User: The target is an endonuclease from Synergistota.

Target sequence: MLIAMDPGTEKFGWAVSGDAGDLILSGVSPIGDIDEWTKAVLRGDTGFLEERAVERSAVPYSFSFPGFVIAGSGTGSSECIGRLVSSGLRVEKVPESFSTLRGRDLYWRIHPPRGFRRLVPKGLLIPPRDVDDLAAWSLILDYICSKKEVSCNKVRGGIGGIQDA

Starting nanobody, numbered sequentially: QVQLQESGGGLVQAGGSLRLSCAASGRTGGTNTMGWFRQAPGKEREFVAAIFLILGTTNYADSVKGRFTISRDNAKNTVYLQMNSLKPEDTAVYYCAALVLSGRPRGYEYWGQGTQVTVSS

Computed backbone of the complex, before any changes:
């Protein structure tokens, strides 16, 4: 099981996946919840996380804390990462530039545009909600590509780049 | 909304090979994971293999690891299970499954009708 956080100034995104990178649940939380979120992760409080999820899988899961949290390392991340470390979490940093572009792409991958929106260039489509949770998910995907030696050329190519071929 | 059609089942001698196919149709764009489960007579349905469609990363049950390979053809919306070194214990109905993410309610599971695999000794 893998867990990631995309830090922000007013809010943060978070995601929980299986070891393969398949999303289990993800959410967007106010920055004021970071200490409670950290406790929930450390204790395996799935009730807390599920109450705040905005994306869910049907996959039955047993929460297993992996011993660390993957975090974005862009502007404004240092204070959030510091709070995670002070609460006893180990943090693995991932460059934020890959995660930002992929959060919007991941939204349209899992919620394909319908009707006339299918004619709009993807660069002009704005998701109907904040996608910080999917940005956090993209950090998990980048981590897997870098650490588990999986061929992942397509992860960095956006929605149309899921497949390497 | 996702429809799954399995094929490739049949009778094979122990040590032989089969390739199962699962073609997905309908509204497939939100599918996160596809996989295979099996159910032998008198037993509960058990996990066999899965592929995460974004990365192409795979998971296998310990009982099939090294013998079975799951793969995909995104152009055809099709997932394959290559089954090598088949044993009588692999005899089961094999079901294709697709998992679709949802914010509310929980994500959806879609199942095929199943295909029979029989491994004779």
């Amino acid at each position: 099981m893998l867990i990631a956080m995309d830090p922000g100034t007013e809010k943060f995104g978070w995601a929980v996946s299986g070891d393969a990178g398949d999303l289990i649940l993800s959410g967007v939380s106010p920055i004021g919840d970071i200490d409670e979120w950290t406790k929930a992760v450390l204790r395996g409080d799935t009730g807390f996380l599920e109450e705040r999820a905005v994306e869910r899988s049907a996959v039955p899961y047993s929460f297993s804390f992996p011993g660390f949290v993957i975090a974005g390392s862009g502007t404004g991340s240092s204070e959030c990462i510091g709070r995670l470390v002070s609460s006893g979490l180990r943090v693995e940093k991932v460059p934020e530039s890959f995660s930002t572009l992929r959060g919007r792409d991941l939204y349209w991958r899992i919620h394909p545009p319908r009707g006339f929106r299918r004619l709009v260039p993807k660069g002009l489509l704005i998701p109907p909600r904040d996608v910080d949770d999917l940005a956090a998910w993209s950090l998990i995907l980048d981590y897997i590509c870098s650490k588990k030696e999986v061929s992942c050329n397509k992860v960095r190519g956006g929605i149309g780049g899921i497949q390497d071929a | 909304q996702v429809q799954l059609q399995e094929s490739g089942g049949g009778l094979v001698q122990a040590g032989g090979s089969l390739r199962l196919s699962c073609a997905a149709s309908g509204r497939t764009g939100g599918t996160n994971t596809m996989g295979w489960f099996r159910q032998a007579p008198g037993k509960e349905r058990e996990f066999v293999a899965a592929i995460f469609l974004i990365l192409g990363t795979t998971n296998y049950a310990d009982s099939v690891k090294g013998r079975f390979t799951i793969s995909r053809d995104n152009a055809k919306n099709t997932v394959y299970l290559q089954m090598n070194s088949l044993k009588p214990e692999d005899t089961a109905v094999y079901y294709c499954a697709a998992l679709v993410l949802s914010g509310r309610p929980r994500g959806y599971e879609y199942w095929g009708q199943g295909t029979q695999v029989t491994v004779s000794s």

All structures here are computed, and each verdict on binding comes from assessing those models rather than from measurement.

What does L55I do to the nanobody?

Advisor: L55I is disfavored by the calculation. In the starting design, L55 of CDR2 rests against the target's helical residues L141 and I144, along with V155. The mutant has no reliable docked arrangement, so its contacts cannot be read. Isoleucine is just as hydrophobic but branches closer to the backbone, which suggests that this patch is sensitive to shape. The starting sequence remains the working design.

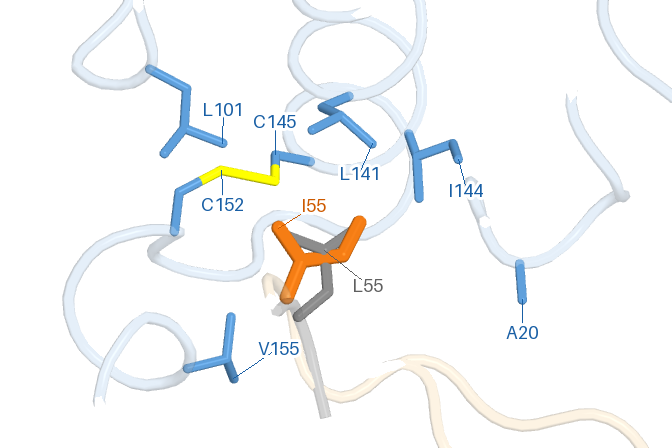
L55I near target L141, I144 and V155, with the old side chain in gray, the new one in orange and target residues in blue. Each close-up shows one of several predicted models, with close polar atoms joined by dashes; a bond that most other predictions lack is treated as absent in the text.

User: How does R27K fare?

Advisor: Predicted affinity falls sharply. The nanobody's R27, in CDR1, lies near the target's R114, another positive charge. Lysine keeps that charge, yet the mutant cannot be placed on the target with confidence. Arginines can stack their flat guanidinium groups, which lysine cannot imitate, but the starting contacts do not explain so large a loss. R27 stays.

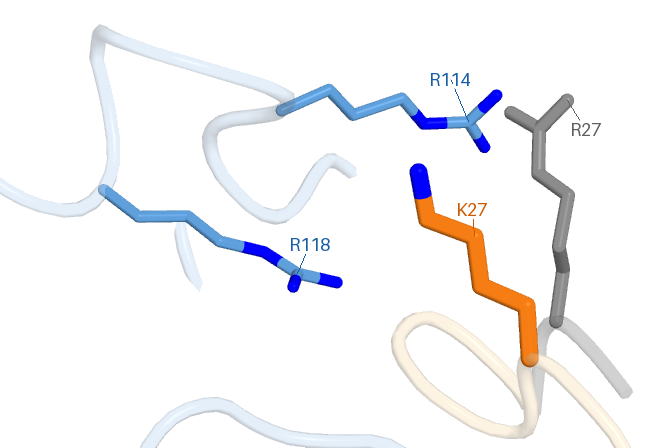
R27K beside target R114 and R118.

User: What about L55Y?

Advisor: This mutant underperforms in silico by a wide margin. Leucine's packing against target L141, I144 and V155 gives way to a model with no dependable binding mode. Tyrosine brings a rigid ring and a hydroxyl to a nonpolar surface. Together with the isoleucine result, this points to a need for leucine's particular outline, so L55 is kept.

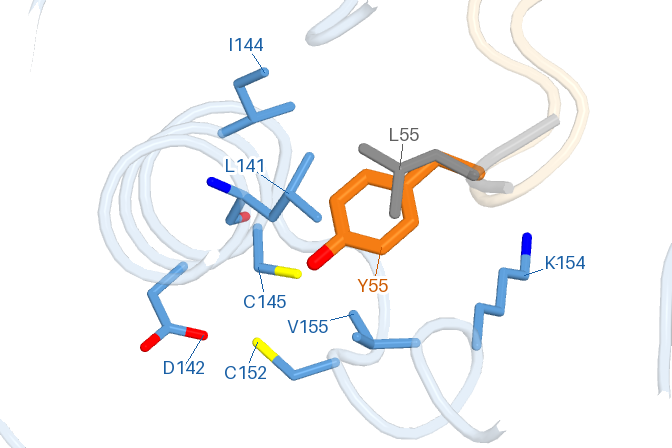
L55Y with target L141, I144, C145 and V155.

User: What happens with L101I?

Advisor: The modelled interface improves. The nanobody's L101, in CDR3, sits among target L23, S57, I110 and W137. Isoleucine keeps the three hydrophobic partners and touches E55 in place of S57. The nanobody also shifts on the target, and its N32 comes to rest against target D22. Branching near the backbone may seat the loop more snugly, although the benefit cannot be divided between local fit and the overall movement. L101I enters the working design.

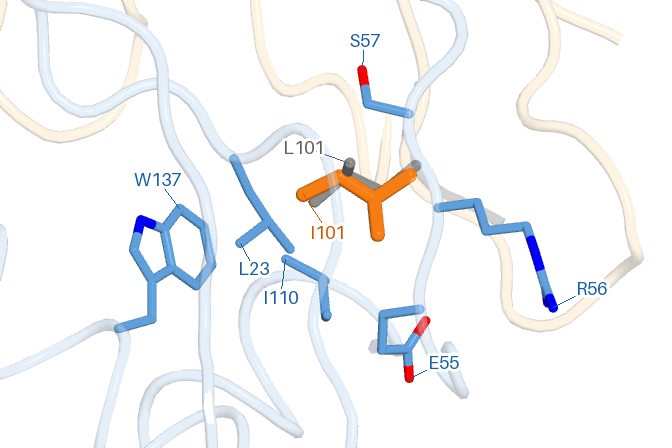
L101I among target L23, E55, S57, I110 and W137.

User: And F52Y?

Advisor: The calculation strongly disfavors it. The nanobody's F52, in CDR2, lies across the target loop of A20, G21 and D22 and reaches W137 and L141 on a helix. With tyrosine, no trustworthy complex emerges. The only addition is a hydroxyl, so the ring is probably too enclosed to accommodate an extra polar atom or find it a hydrogen-bond partner. The working design keeps F52.

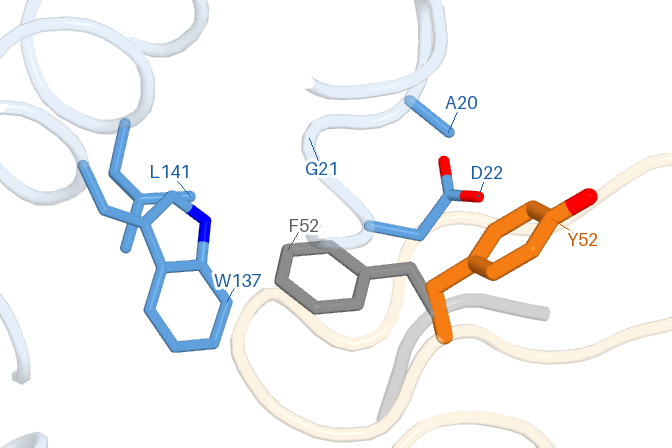
F52Y against target A20, G21, D22, W137 and L141.

User: What is the result of S102I?

Advisor: There is a large fall in predicted affinity. The nanobody's S102, in CDR3, forms a main-chain hydrogen bond with the main chain of R56 on a target strand. Isoleucine could in principle make the same bond, but the mutant's placement is too uncertain to tell. A bulkier, nonpolar side chain may be a poor match for this charged stretch of the target. Serine is retained.

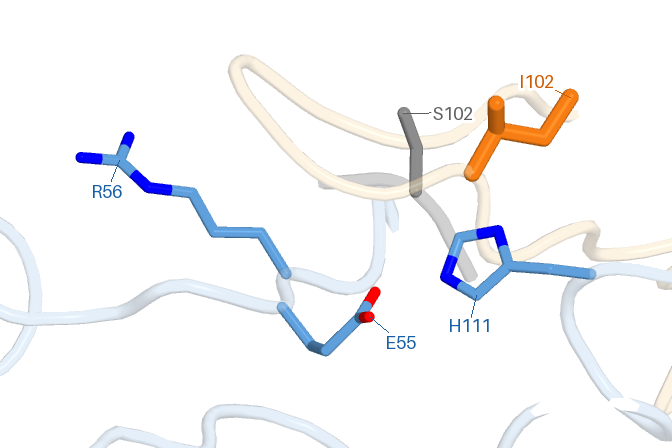
S102I near target E55, R56 and H111.

User: How does I101E compare with the working design?

Advisor: The modelled interface deteriorates severely. The nanobody's I101 contacts target L23, E55, I110 and W137, whereas the glutamate mutant finds no convincing position. If it occupied the same place, a carboxylate would be pushed among hydrophobic side chains and close to the negative E55. The cost of shedding water and the charge repulsion are both plausible causes. I101 stays.

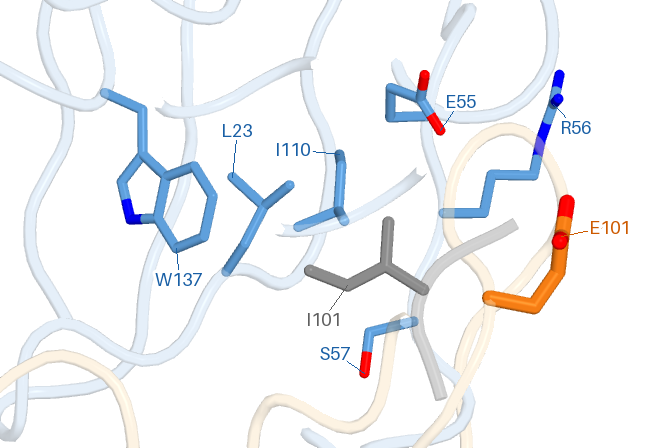
I101E laid onto the earlier design's pose, with target L23, E55, I110 and W137.

User: What does L55F give?

Advisor: L55F falls far short of the working design in silico. The nanobody's L55 now contacts target L141 and I144, and with phenylalanine the docking becomes unreliable. This ring has no hydroxyl, so polarity alone is unlikely to explain the tyrosine result. Isoleucine, tyrosine and phenylalanine all lose ground, which is consistent with a site that selects leucine by shape. It remains in place.

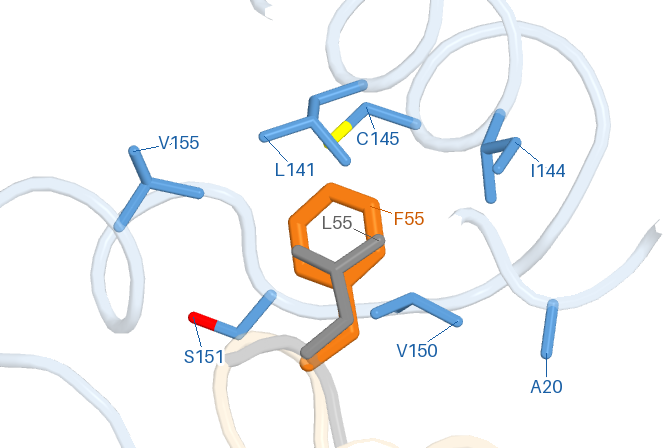
L55F beside target L141, I144, C145 and V155.

User: And I101F?

Advisor: It is heavily disfavored by the calculation. Isoleucine fits among target L23, E55, I110 and W137, but phenylalanine leaves the nanobody without a well-defined position. Being hydrophobic is evidently not enough here. The likely requirement is a compact aliphatic side chain, with leucine workable, isoleucine preferred and a ring too large. The working design is unchanged.

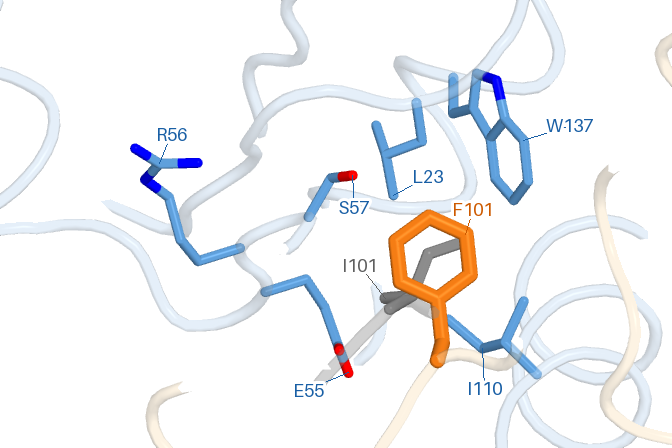
I101F among target L23, E55, I110 and W137.

User: What is the effect of T31E?

Advisor: Predicted affinity is essentially unchanged. The nanobody's T31, in CDR1, only grazes target R109. A glutamate might be expected to pair with that arginine, but it makes no persistent contact with the target. The position seems to be peripheral, and a nearby opposite charge does not guarantee a salt bridge. T31 is kept.

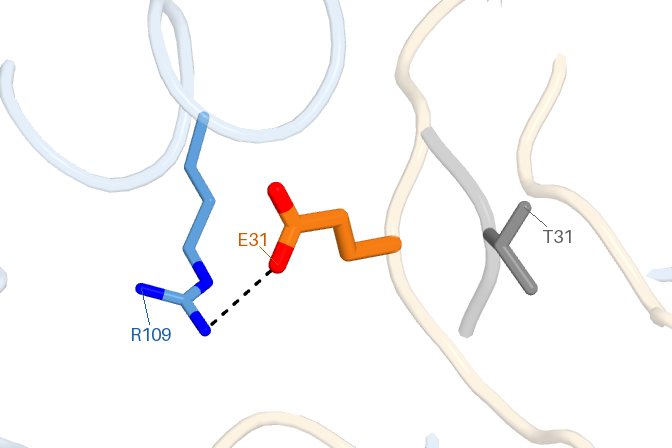
T31E near target R109.

User: How does L99F do?

Advisor: The modelled interface improves markedly. The nanobody's L99, in CDR3, touches only V59 of the target, while phenylalanine covers A58, V59 and P60. These loop residues offer a nonpolar surface, and proline rings often pack well against aromatic ones. A hydrophobic side chain with more reach than leucine may suit this spot, though the added contacts need not be the whole explanation. The working design now carries L99F/L101I.

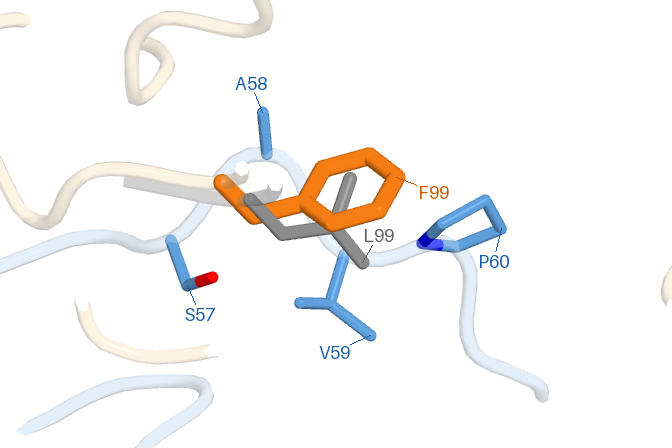
L99F against target A58, V59 and P60.

User: What about G103Y?

Advisor: G103Y underperforms in silico. The backbone of the nanobody's G103, in CDR3, hydrogen bonds to target E55 and R56, and tyrosine preserves only the bond to E55. The nanobody also loses the bond from its R104 backbone to target R56, and its R27 no longer leans on target R114. Glycine may allow a close approach or a backbone conformation that tyrosine hinders. It stays in the working design.

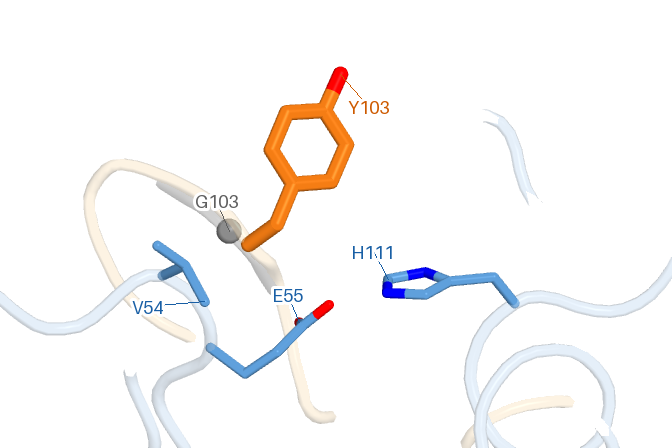
G103Y beside target V54, E55 and H111.

User: What happens with S102Y?

Advisor: Predicted affinity falls. Both serine and tyrosine at nanobody position 102 make the main-chain hydrogen bond to target R56, so the contacts do not account for the decline. The ring gains no new partner to offset any cost of its bulk. S102 is retained.

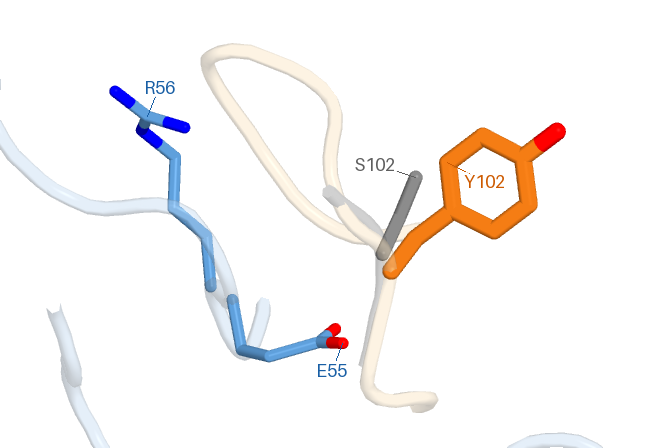
S102Y next to target E55 and R56.

User: And S102L?

Advisor: The calculation disfavors this replacement by a large margin. The backbone bond to target R56 again survives, but the nanobody's R27 loses its packing against target R114. All three replacements of S102 are larger and more hydrophobic, and all are unfavorable, so a small polar residue seems best suited. Size alone does not set the penalty, because tyrosine costs less than leucine or isoleucine. Serine stays.

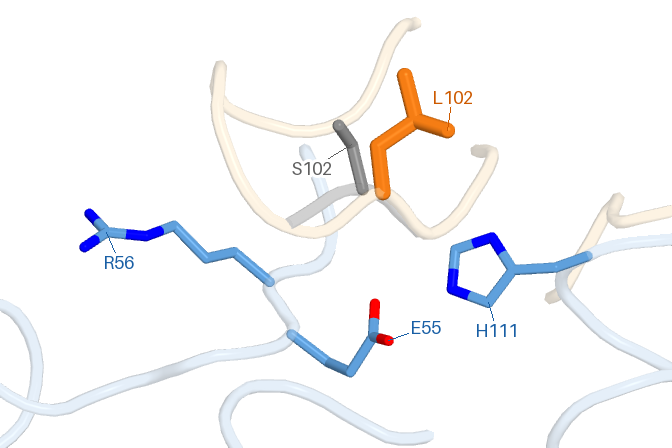
S102L near target E55, R56 and H111.

User: How does F99M compare?

Advisor: The two perform about equally in silico. The nanobody's F99 spans target A58, V59 and P60, whereas methionine touches only V59. Elsewhere, the nanobody's T33 gains contact with target D22, which may compensate. An aromatic ring therefore appears not to be essential, and broad coverage of the loop cannot fully explain the preferences here. With no clear advantage for methionine, the working design keeps F99.

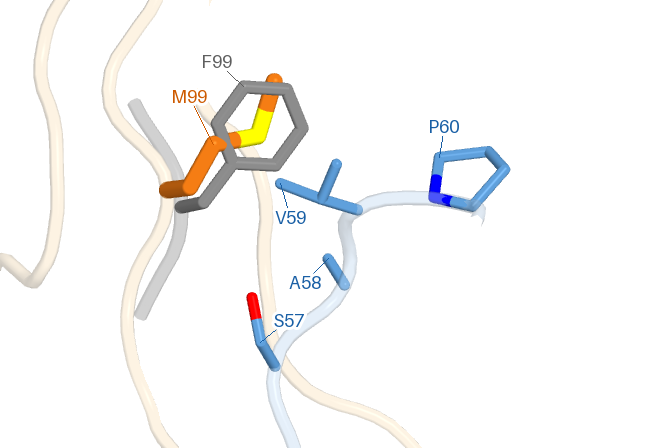
F99M with target A58, V59 and P60.

User: What does G107L do?

Advisor: Predicted affinity rises. The nanobody's G107, in CDR3, only brushes target R56, S57 and A58. Leucine supplies a side chain that packs against R56 and A58, and the nanobody's N32 gains a hydrogen bond to target S57. The leucine probably fills unused space, since both alanine's methyl group and the hydrocarbon portion of arginine can support nonpolar packing. G107L joins the working design.

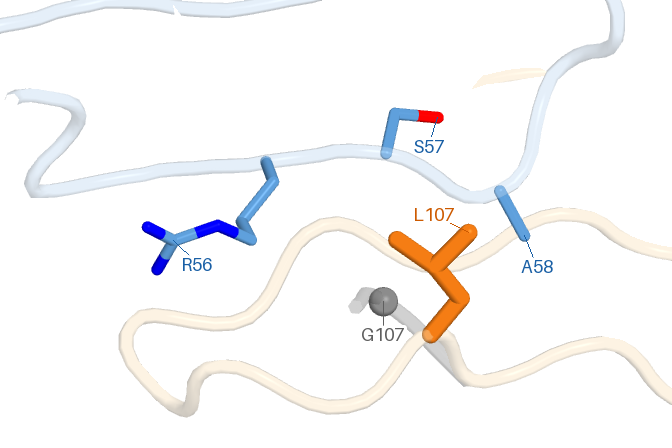
G107L against target R56, S57 and A58.

User: What does G103Y do in this background?

Advisor: The modelled interface deteriorates greatly. The nanobody's G103 makes a backbone hydrogen bond to target E55. Tyrosine loses that bond and instead lies against target E55, H111 and R129, so touching more residues does not amount to a better fit. In both backgrounds the replacement costs a backbone hydrogen bond, supporting the inference that glycine lets the loop meet the strand properly. G103 remains.

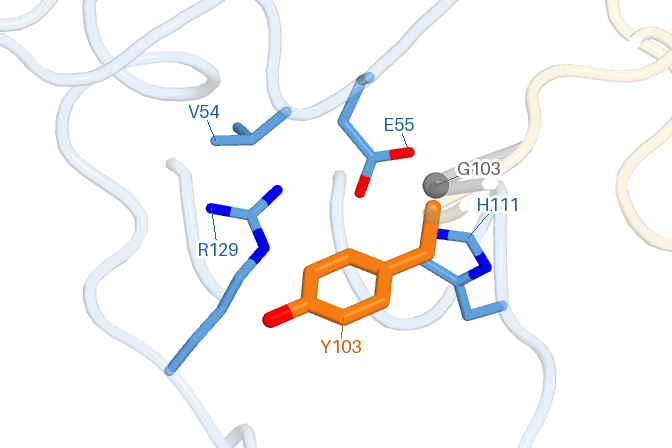
G103Y with target E55, H111 and R129.

User: What about F99L, with L107 present?

Advisor: This mutant is disfavored by the calculation. Phenylalanine at nanobody position 99 contacts target A58, V59 and P60, while leucine keeps the first two and misses P60. That lost contact may contribute, although methionine did without it in the earlier background. Phenylalanine outperforms leucine in silico with or without L107, so F99 stays.

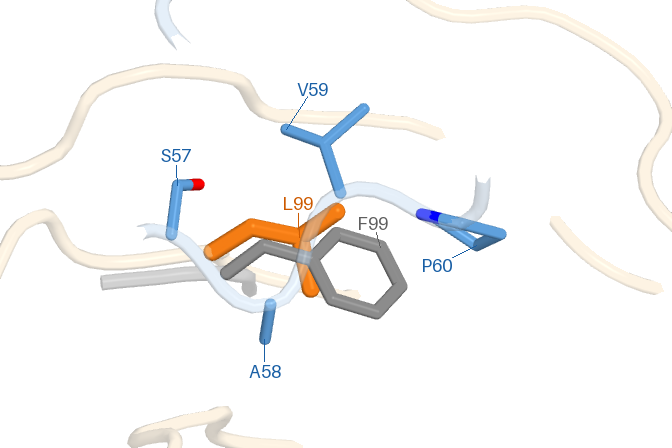
F99L beside target A58, V59 and P60.

User: Which design is best overall, and what does this target want from a binder?

Advisor: The best is L99F/L101I/G107L, with all three replacements in CDR3. It far outperforms the starting nanobody in silico, and its interface is predicted with confidence.

Final sequence: QVQLQESGGGLVQAGGSLRLSCAASGRTGGTNTMGWFRQAPGKEREFVAAIFLILGTTNYADSVKGRFTISRDNAKNTVYLQMNSLKPEDTAVYYCAAFVISGRPRLYEYWGQGTQVTVSS

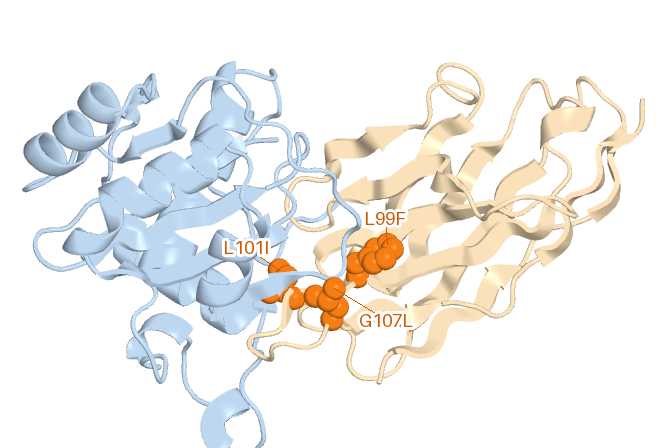
The whole final complex, with the target in pale blue, the nanobody in pale orange and the side chains of L99F/L101I/G107L as orange spheres.

The predictions favor a closely fitted hydrophobic center. In the nanobody, that means F52 against the target's A20 to D22 loop, W137 and L141, L55 against target L141 and I144, and I101 among target L23, I110 and W137. The nanobody's I54 also packs against target R109 and W137, and its N32 and T57 supply hydrogen bonds, but these positions are untested.

Along the target's E55 to P60 stretch, the models favor two kinds of residue in CDR3. Small ones, S102 and G103, make backbone hydrogen bonds to target R56 and E55. Hydrophobic ones cover the adjoining surface: leucine at 107 against target R56 and A58, and phenylalanine at 99 over target A58 to P60, with methionine comparable where tested. In CDR1, arginine is preferred to lysine at 27 despite the nearby target R114, while glutamate at 31 makes no appreciable difference.

The calculations argue against a hydroxyl on the nanobody's ring at 52, isoleucine or aromatics at 55, a negative charge or a ring at 101, and bulky side chains at 102 or 103. Added bulk is favored only at 99 and 107, where the target appears to have nonpolar surface left to cover.